User: What chemical problem does this site on ribosome maturation factor RimM, from Alphaproteobacteria, pose for a binder?

Target sequence: MNKSDLVHVGTFGTAIGLKGEIKINLLTSDVEVFKSFDCFYNFDCSIEWKFDSIAMRQKKCVAKLSHCKSRSEAEDLKNKKIYTSKENFPSTKDNEYYVSDLVDCKIRHNNGNDLGKVTDVNNFGAGDLLEIAYNNKKIYIPMNKENIVSVDIENKVIVVDPIKGIIDND

Starting minibinder: DKEEILEILKIMIRMLLEIQEELRKDADNKEVRKALKIVREMIEILVKIFKIVRGEDNLYALVKISQ

Structure prediction before any mutation:
């Protein structure tokens, strides 16, 4: 597999317990996205990691690798980056988008006003949050149908109808 | 522990987002608008800290427009 086709999707964290479980620091928006990938590799695909289980426990993503049976083996994995193949990313459904497709899209208010552009999308545990650079400020808009009117990836335009107070007090 | 710090930051950001939503119900009040400006600034600062602590971003993550 070509290294340029690899996507960094997580990083191994601390060992959990004595039986080889390990924390994963996810780079995906939630654990279900991470679980949807078919395969997991190290940086050069010399190792394929197979997971027996991946679950959220007490707000931590905890995994059990098939060949990791002890705390010592789990400790050896700490800080190693976890990759998957770009080709294993599923086709998007309606109302689904890759963060990379949203970044740099122009933001327009439903009333026609220009509101800057998307710089990032993050999830802090209550859903995805659109980060917008506007007038040297960062504005955060929840990605829900209340705030998002339309997304046009082809033309790189997102139309929003944000509630008063998110933008207009600056 | 880095992971504990990230979880604390997520909690703080979520609480500020909830405060923002509650305050905007009275957004035509002058003092409420002043509070909303401060809350937006607090969210911006905490997100900056979160990104510094987390490191790399998730450009290939899949996101949905939610209910």
């Amino acid at each position: 597999m070509n290294k340029s086709d690899l996507v960094h999707v997580g990083t191994f964290g601390t060992a959990i317990g004595l039986k080889g479980e390990i924390k994963i620091n996810l780079l995906t928006s939630d654990v279900e996205v991470f679980k949807s990938f078919d395969c997991f590799y190290n940086f050069d695909c010399s190792i394929e990691w197979k997971f027996d289980s991946i679950a959220m426990r007490q707000k931590k993503c905890v995994a059990k690798l098939s060949h990791c049976k002890s705390r010592s083996e789990a400790e050896d994995l700490k800080n190693k980056k976890i990759y998957t193949s770009k080709e294993n990313f599923p086709s998007t459904k309606d109302n689904e988008y890759y963060v990379s497709d949203l970044v740099d899209c122009k933001i327009r208010h439903n009333n026609g006003n220009d509101l800057g552009k998307v710089t990032d999308v993050n999830n802090f545990g209550a859903g995805d949050l659109l980060e917008i650079a506007y007038n040297n400020k960062k504005i955060y808009i929840p990605m829900n149908k209340e705030n998002i009117v339309s997304v046009d990836i082809e033309n790189k335009v997102i139309v929003v109808d944000p509630i008063k107070g998110i933008i207009d007090n600056d | 522990d880095k992971e504990e710090i990230l979880e604390i930051l997520k909690i703080m950001i979520r609480m500020l987002l909830e405060i923002q939503e509650e305050l905007r119900k009275d957004a035509d009040n002058k003092e409420v608008r002043k509070a909303l400006k401060i809350v937006r600034e607090m969210i911006e600062i905490l997100v900056k800290i979160f990104k510094i602590v987390r490191g790399e971003d998730n450009l290939y993550a899949l996101v949905k427009i939610s209910q």

Reply: The site mixes exposed hydrophobic side chains, charges of both signs and open backbone edges. A binder must cover the greasy parts while replacing the hydrogen bonds that polar groups make with water. This 67-residue minibinder approaches with two helices and a tail containing a short strand. All structures and outcomes here are model predictions, untested by experiment.

User: With the starting minibinder as the parent sequence, what do D28E and L62E do?

Reply: They are predicted to be harmless but bring no gain, so the parent stays. Loop residue 28 goes from grazing target Lys164 to forming a salt bridge with it. Strand residue 62 trades target Glu96 and Tyr98 for Thr28 and Phe89 as the pose shifts, and binder Arg40 loses its salt bridge. Gains and losses may cancel.

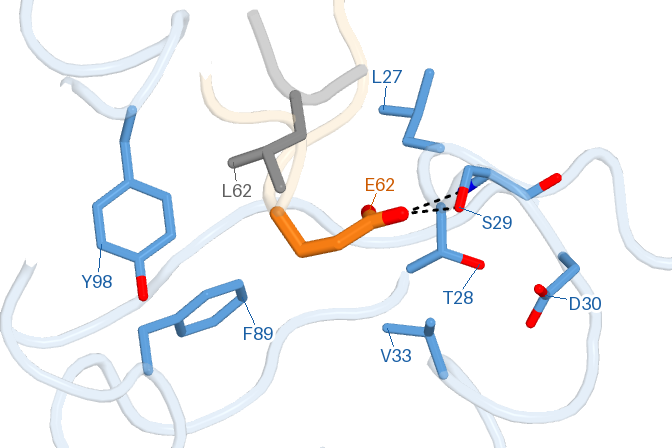
L62E near target Thr28, Ser29 and Phe89, with the old binder overlaid on the new pose (old side chain gray, new orange, target blue). Each close-up shows one of several predicted models, with close polar atoms joined by dashes; a bond that most other predictions lack is treated as absent in the text.

User: What about R14N with L62R?

Reply: This design ties with the parent in silico and is not kept. In the first helix, Asn14 preserves arginine's hydrogen bond to the backbone of target Phe124, though it misses Gly125 and Ala126. Arg62 still lies against target Glu96 and Tyr98, suggesting that position 62 accepts either charge.

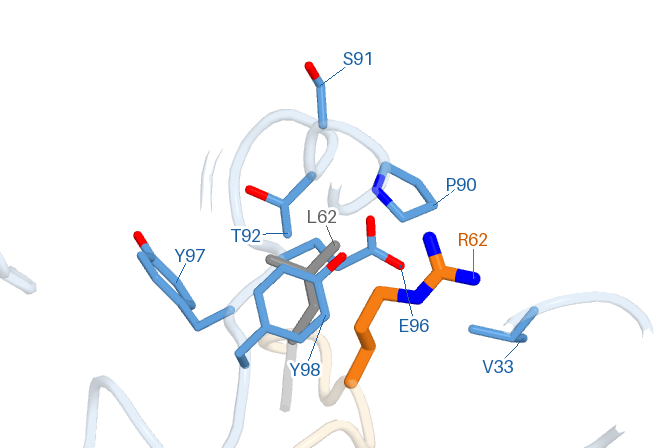
L62R beside target Glu96 and Tyr98.

User: And K51L with Y60I?

Reply: The pair is predicted to be very harmful and is dropped. In the parent, Lys51 on the second helix pairs with target Asp120 and Glu131, while the tail's Tyr60 rests against target Val7 and Phe89. Leucine cannot form salt bridges and isoleucine has no ring, but the variant cannot be placed reliably, so the cause is uncertain.

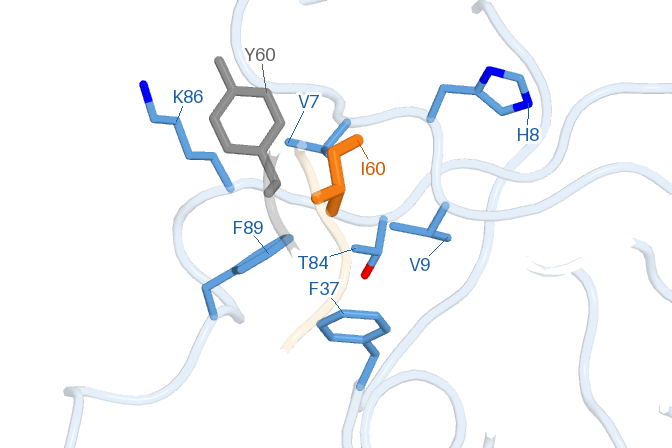
Y60I overlaid on the parent's pose, near target Val7 and Phe89.

User: How do K10W and I65L fare?

Reply: They underperform in silico, so neither stays. Trp10 adds a hydrogen bond to the backbone of target Phe124, which Lys10 already touches, but binder Arg14 loses its own bond there, perhaps through crowding. In the tail, Leu65 keeps most of isoleucine's neighbors but loses target Tyr97.

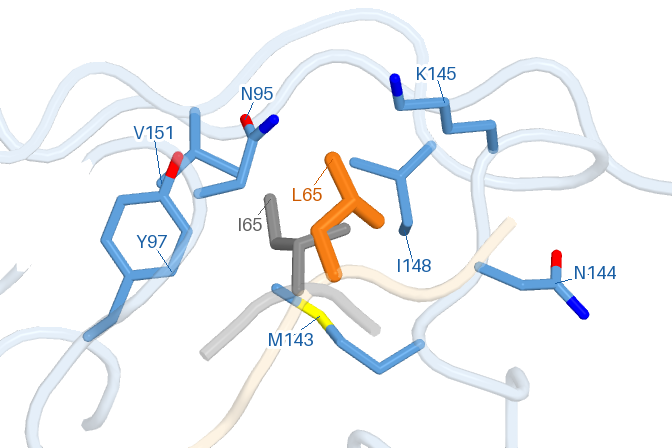
I65L among target Tyr97, Met143 and Ile148.

User: What happens with I13L and I43Y?

Reply: The design underperforms badly in silico and is discarded. Residue 13 still meets target Phe124, and residue 43, on the second helix, now touches that ring as well as target Tyr140. Binder Arg14 loses its hold on Phe124, however, so the new side chains may fit poorly around it.

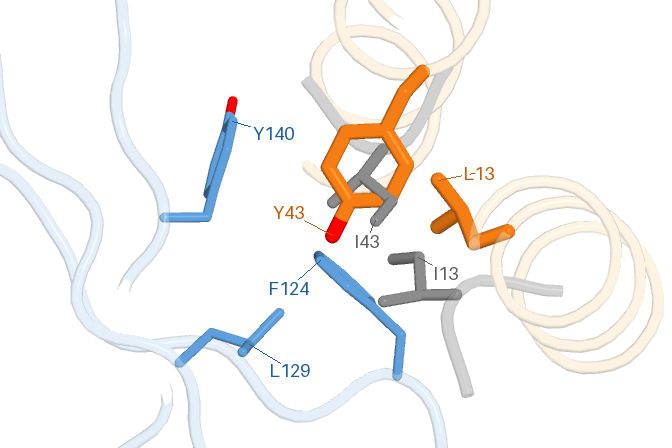
I43Y and I13L near target Phe124 and Tyr140.

User: What do E3N and I13V change?

Reply: Little overall: they are predicted to be harmless, and the parent stands. Near the binder's N-terminus, Asn3 gives up glutamate's hydrogen bond to target Asn25, which therefore looks dispensable. Val13, branched close to the backbone like isoleucine, still reaches target Phe124.

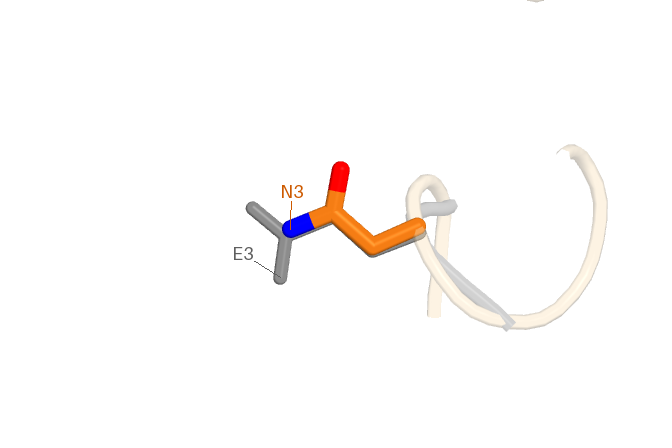
E3N with the old binder overlaid on the new pose, and no target residue close enough to draw.

User: How about I43K and R54L, both on the second helix?

Reply: Together they are predicted to be harmful and are rejected. Lys43 still touches target Tyr140, but brings a charge where isoleucine offers only hydrocarbon, which may be costly to bury. Leu54 loses arginine's faint contact with target Asn122. Either could be responsible.

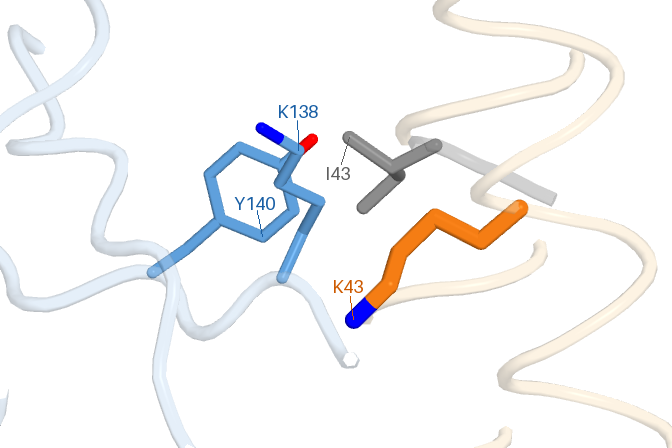
I43K beside target Lys138 and Tyr140.

User: What comes of A61L and S66P in the tail?

Reply: The design matches the parent in silico without replacing it. Leu61 retains alanine's backbone hydrogen bond to target Val99. Proline, lacking an amide hydrogen and a hydroxyl, gives up serine's bonds to target Met143 and Lys145. A new bond from binder Gln67 to Lys145 may compensate.

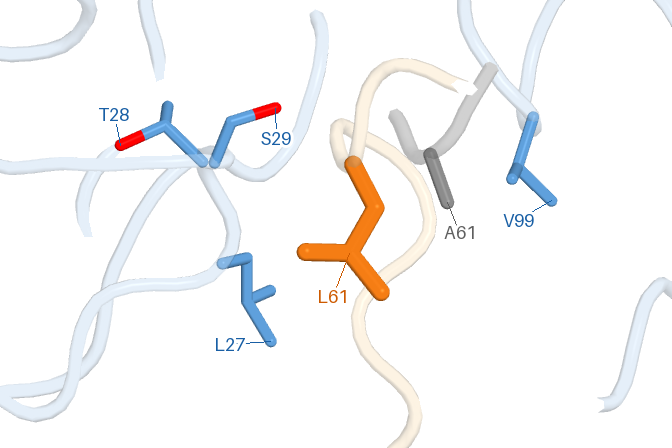
A61L near target Ser29 and Val99, with the old binder overlaid on the new pose.

User: And K10F with A61T?

Reply: This combination underperforms in silico and is left behind. Thr61 keeps the backbone bond to target Val99 but swaps Ser29 for Asn123. Phe10 touches target Phe124, as lysine does, while binder Arg14 loses its bond there. That echoes K10W and hints that a ring at position 10 interferes with Arg14.

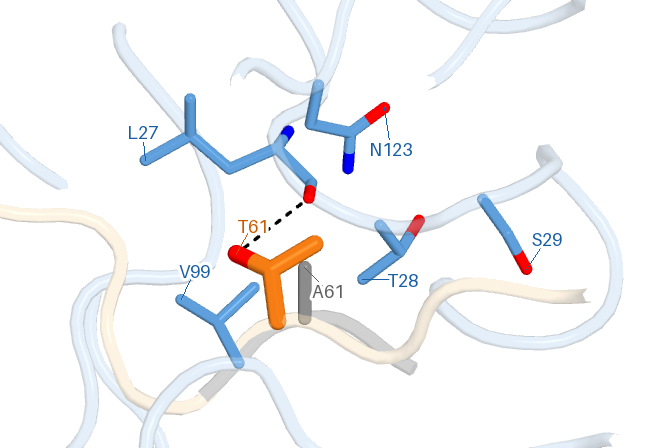
A61T among target Ser29, Val99 and Asn123.

User: What is the effect of K64R and I65A?

Reply: They are predicted to be harmless, and the parent is unchanged. On the strand, Arg64 turns lysine's contact with target Glu96 into a salt bridge. Ala65 keeps the backbone bond to target Asn95 but leaves the pocket around Tyr97, Met143 and Ile148. The salt bridge may offset that loss.

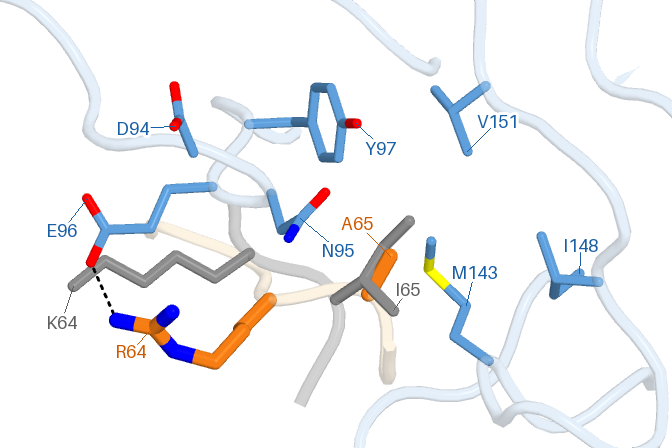
I65A and K64R near target Glu96, Tyr97 and Met143.

User: What about L36M and R40E on the second helix?

Reply: The design draws level with the parent in silico and is not adopted. Met36 loses leucine's marginal contact with target Gly165. Reversing the charge at position 40 exchanges a salt bridge with target Asp170 for one with Lys137, so the original pairing seems replaceable.

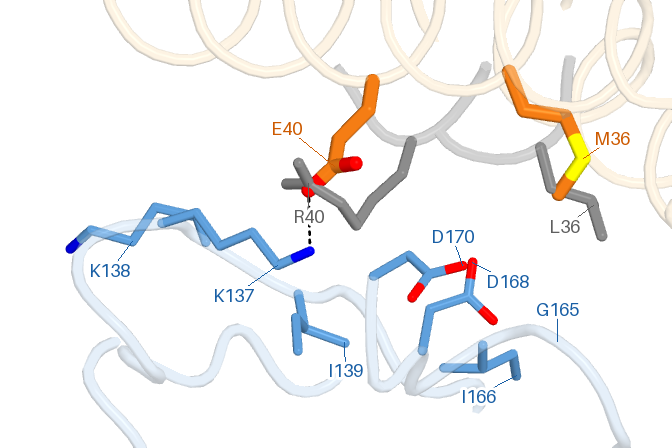
R40E and L36M near target Lys137, Gly165 and Asp170.

User: And R33Q with R40Q, on the same helix?

Reply: This design outperforms the parent by a wide margin in silico and becomes the new parent sequence. Residue 33 moves from target Asn169 to Gly165. Gln40 leaves Lys137 and Asp170, hydrogen-bonds to the backbone of target Tyr140, and nestles against that residue and Ile166. Binder Gln20 also gains target Ile163 and Ile166. Neutral amides plausibly let the helices settle against this hydrophobic stretch, though neither substitution is tested alone.

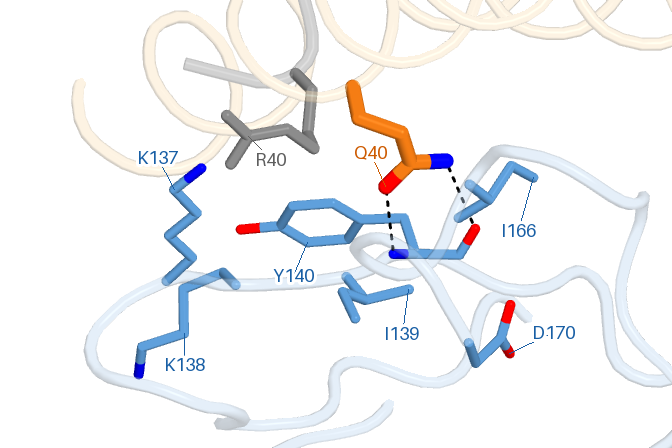
R40Q among target Lys137, Tyr140 and Ile166.

User: On that parent, how do I13L and E44L fare?

Reply: They are predicted to be strongly harmful and are dropped. On the second helix, Leu44 keeps target Tyr140 but loses Lys138, whose charge suits glutamate. Leu13 still touches target Phe124, yet binder Arg14 again comes away from it. Both I13L designs share this loss, which casts suspicion on leucine's shape, given that valine is tolerated.

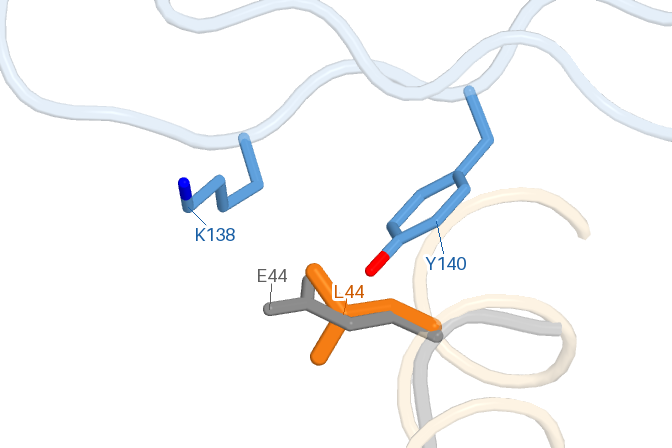
E44L beside target Lys138 and Tyr140, with the old binder overlaid on the new pose.

User: What do E21S and L62A do?

Reply: The design underperforms severely in silico, so the parent stays. Ser21 removes a likely repulsion between the first helix and target Glu146. Residue 62, however, leaves target Tyr98 for Phe37 and Phe89, and binder Lys64 loses its backbone bond to target Asp128. Since glutamate and arginine are tolerated at 62 in the earlier parent, alanine may be too small to position the strand.

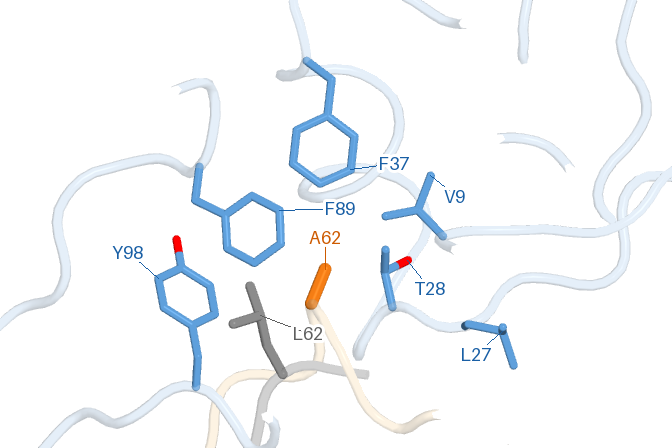
L62A near target Phe37, Phe89 and Tyr98, with the old binder overlaid on the new pose.

User: How about R14Q and I65L?

Reply: The pair is predicted to be harmful and is not retained. Gln14 touches target Phe124 but lacks the backbone bond that arginine and asparagine both make. Leu65 again loses target Tyr97. So does the tolerated Ala65, so that loss alone seems an insufficient explanation.

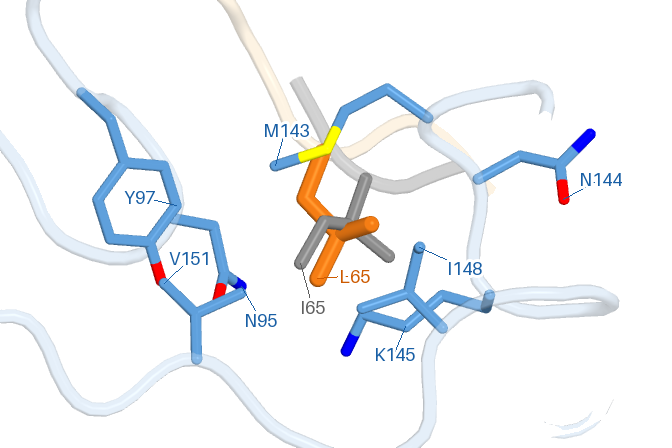
I65L near target Asn95, Tyr97 and Ile148.

User: What happens with E21P and Y60N?

Reply: They underperform in silico and are set aside. Pro21 removes the charge near target Glu146 but may distort the first helix, as neighboring Gln20 loses target Ile163 and Ile166. The smaller Asn60 keeps tyrosine's contact with target Phe89 but not with Val7.

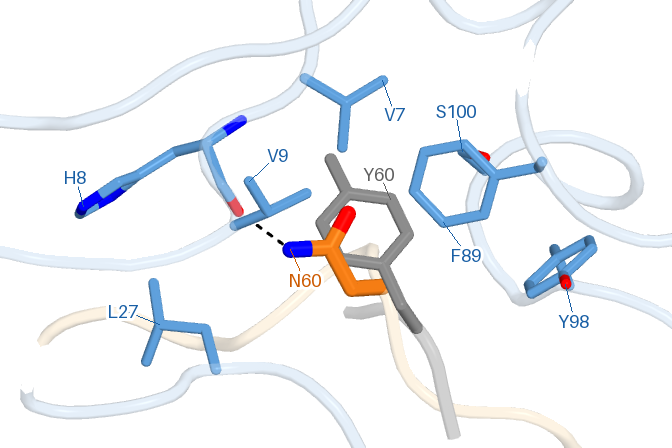
Y60N near target Val7 and Phe89.

User: And I43M with Y60H?

Reply: These are predicted to be harmless, though they are not carried forward. Methionine, flexible and nonpolar, takes over isoleucine's contact with target Tyr140. His60 leaves target Val7 and Phe89 for Val99 and a backbone bond with Leu27, suggesting that this loop has more than one workable arrangement.

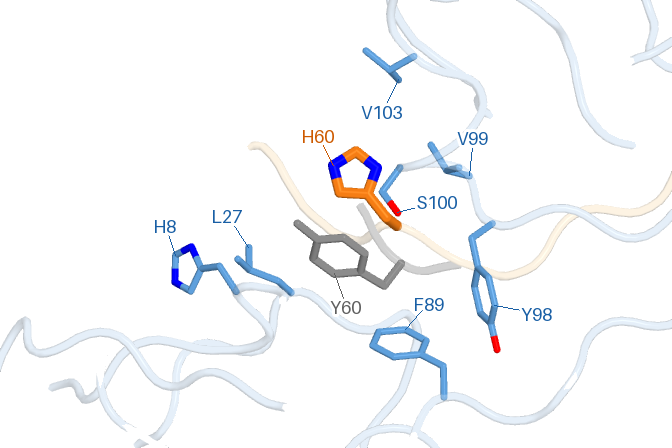
Y60H near target Leu27, Phe89 and Val99.

User: What about the loop substitutions D28E and E56K?

Reply: The design underperforms in silico and is rejected. Glu28 keeps the salt bridge that aspartate makes with target Lys164 in this parent, and Lys56 loses only a glancing contact with target Leu27. These contacts do not explain the result.

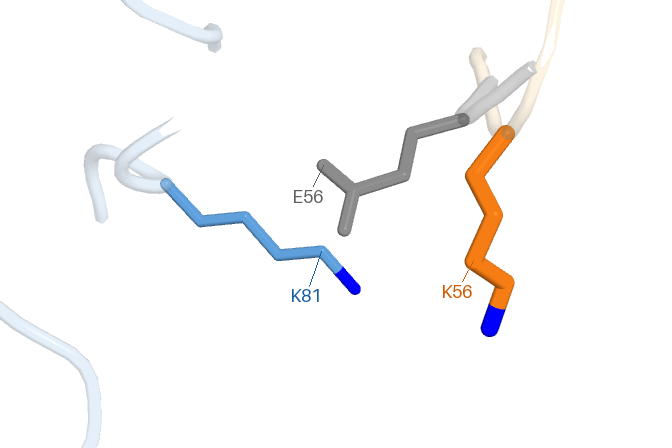
E56K near target Lys81, with the old binder overlaid on the new pose.

User: How do K37R and E41R fare on the second helix?

Reply: They are predicted to be helpful and are both kept. Where Lys37 only touches target Gly165, Arg37 hydrogen-bonds to its backbone and lies against Ile166. Glu41 has no lasting partner, whereas Arg41 bonds to the backbone of target Lys138. Arginine's long reach and hydrogen-bond donors suit exposed carbonyls, apparently outweighing the like charge of nearby target Lys137.

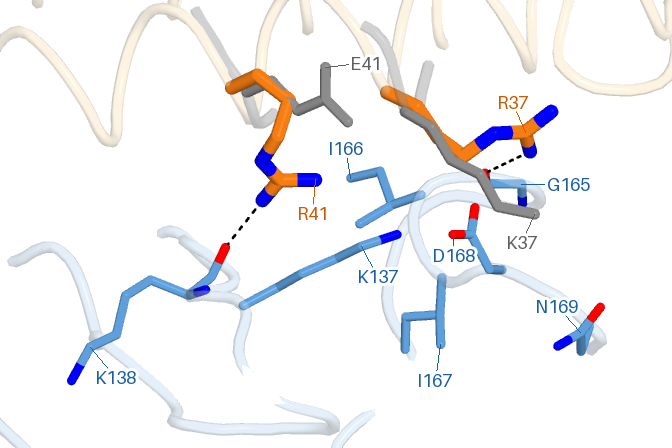
K37R and E41R near target Lys137, Lys138, Gly165 and Ile166.

User: Which design is best overall?

Reply: The one carrying R33Q, K37R, R40Q and E41R, which far outperforms the start in silico and has a confidently predicted interface.

Final sequence: DKEEILEILKIMIRMLLEIQEELRKDADNKEVQKALRIVQRMIEILVKIFKIVRGEDNLYALVKISQ

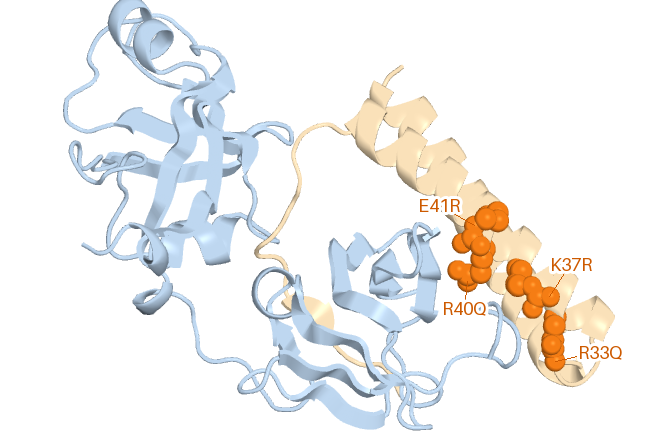
The final complex, with the target pale blue, the binder pale orange and the substituted side chains as orange spheres.

User: So what does this target want from a binder?

Reply: The predictions favor hydrophobic cover for target Phe124 and Tyr140, supplied by binder Ile13, Ile43, Val47 and Phe50, with valine tolerated at 13 and methionine at 43. Around that core they favor hydrogen bonds to the target's backbone, from Arg14, Arg37, Gln40 and Arg41, alongside a neutral Gln33. Binder Lys51 complements target Asp120 and Glu131, and Glu44 suits target Lys138. The tail pairs its backbone with target Asn95, Tyr97 and Val99, and seems to prefer a ring at 60 and something larger than alanine at 62.

The predictions argue against rings at binder position 10, leucine at 13 or 65, glutamine at 14, proline at 21, lysine or tyrosine at 43, and leucine at 44 or 51. Every design pairs two substitutions, so each of these warnings remains an inference.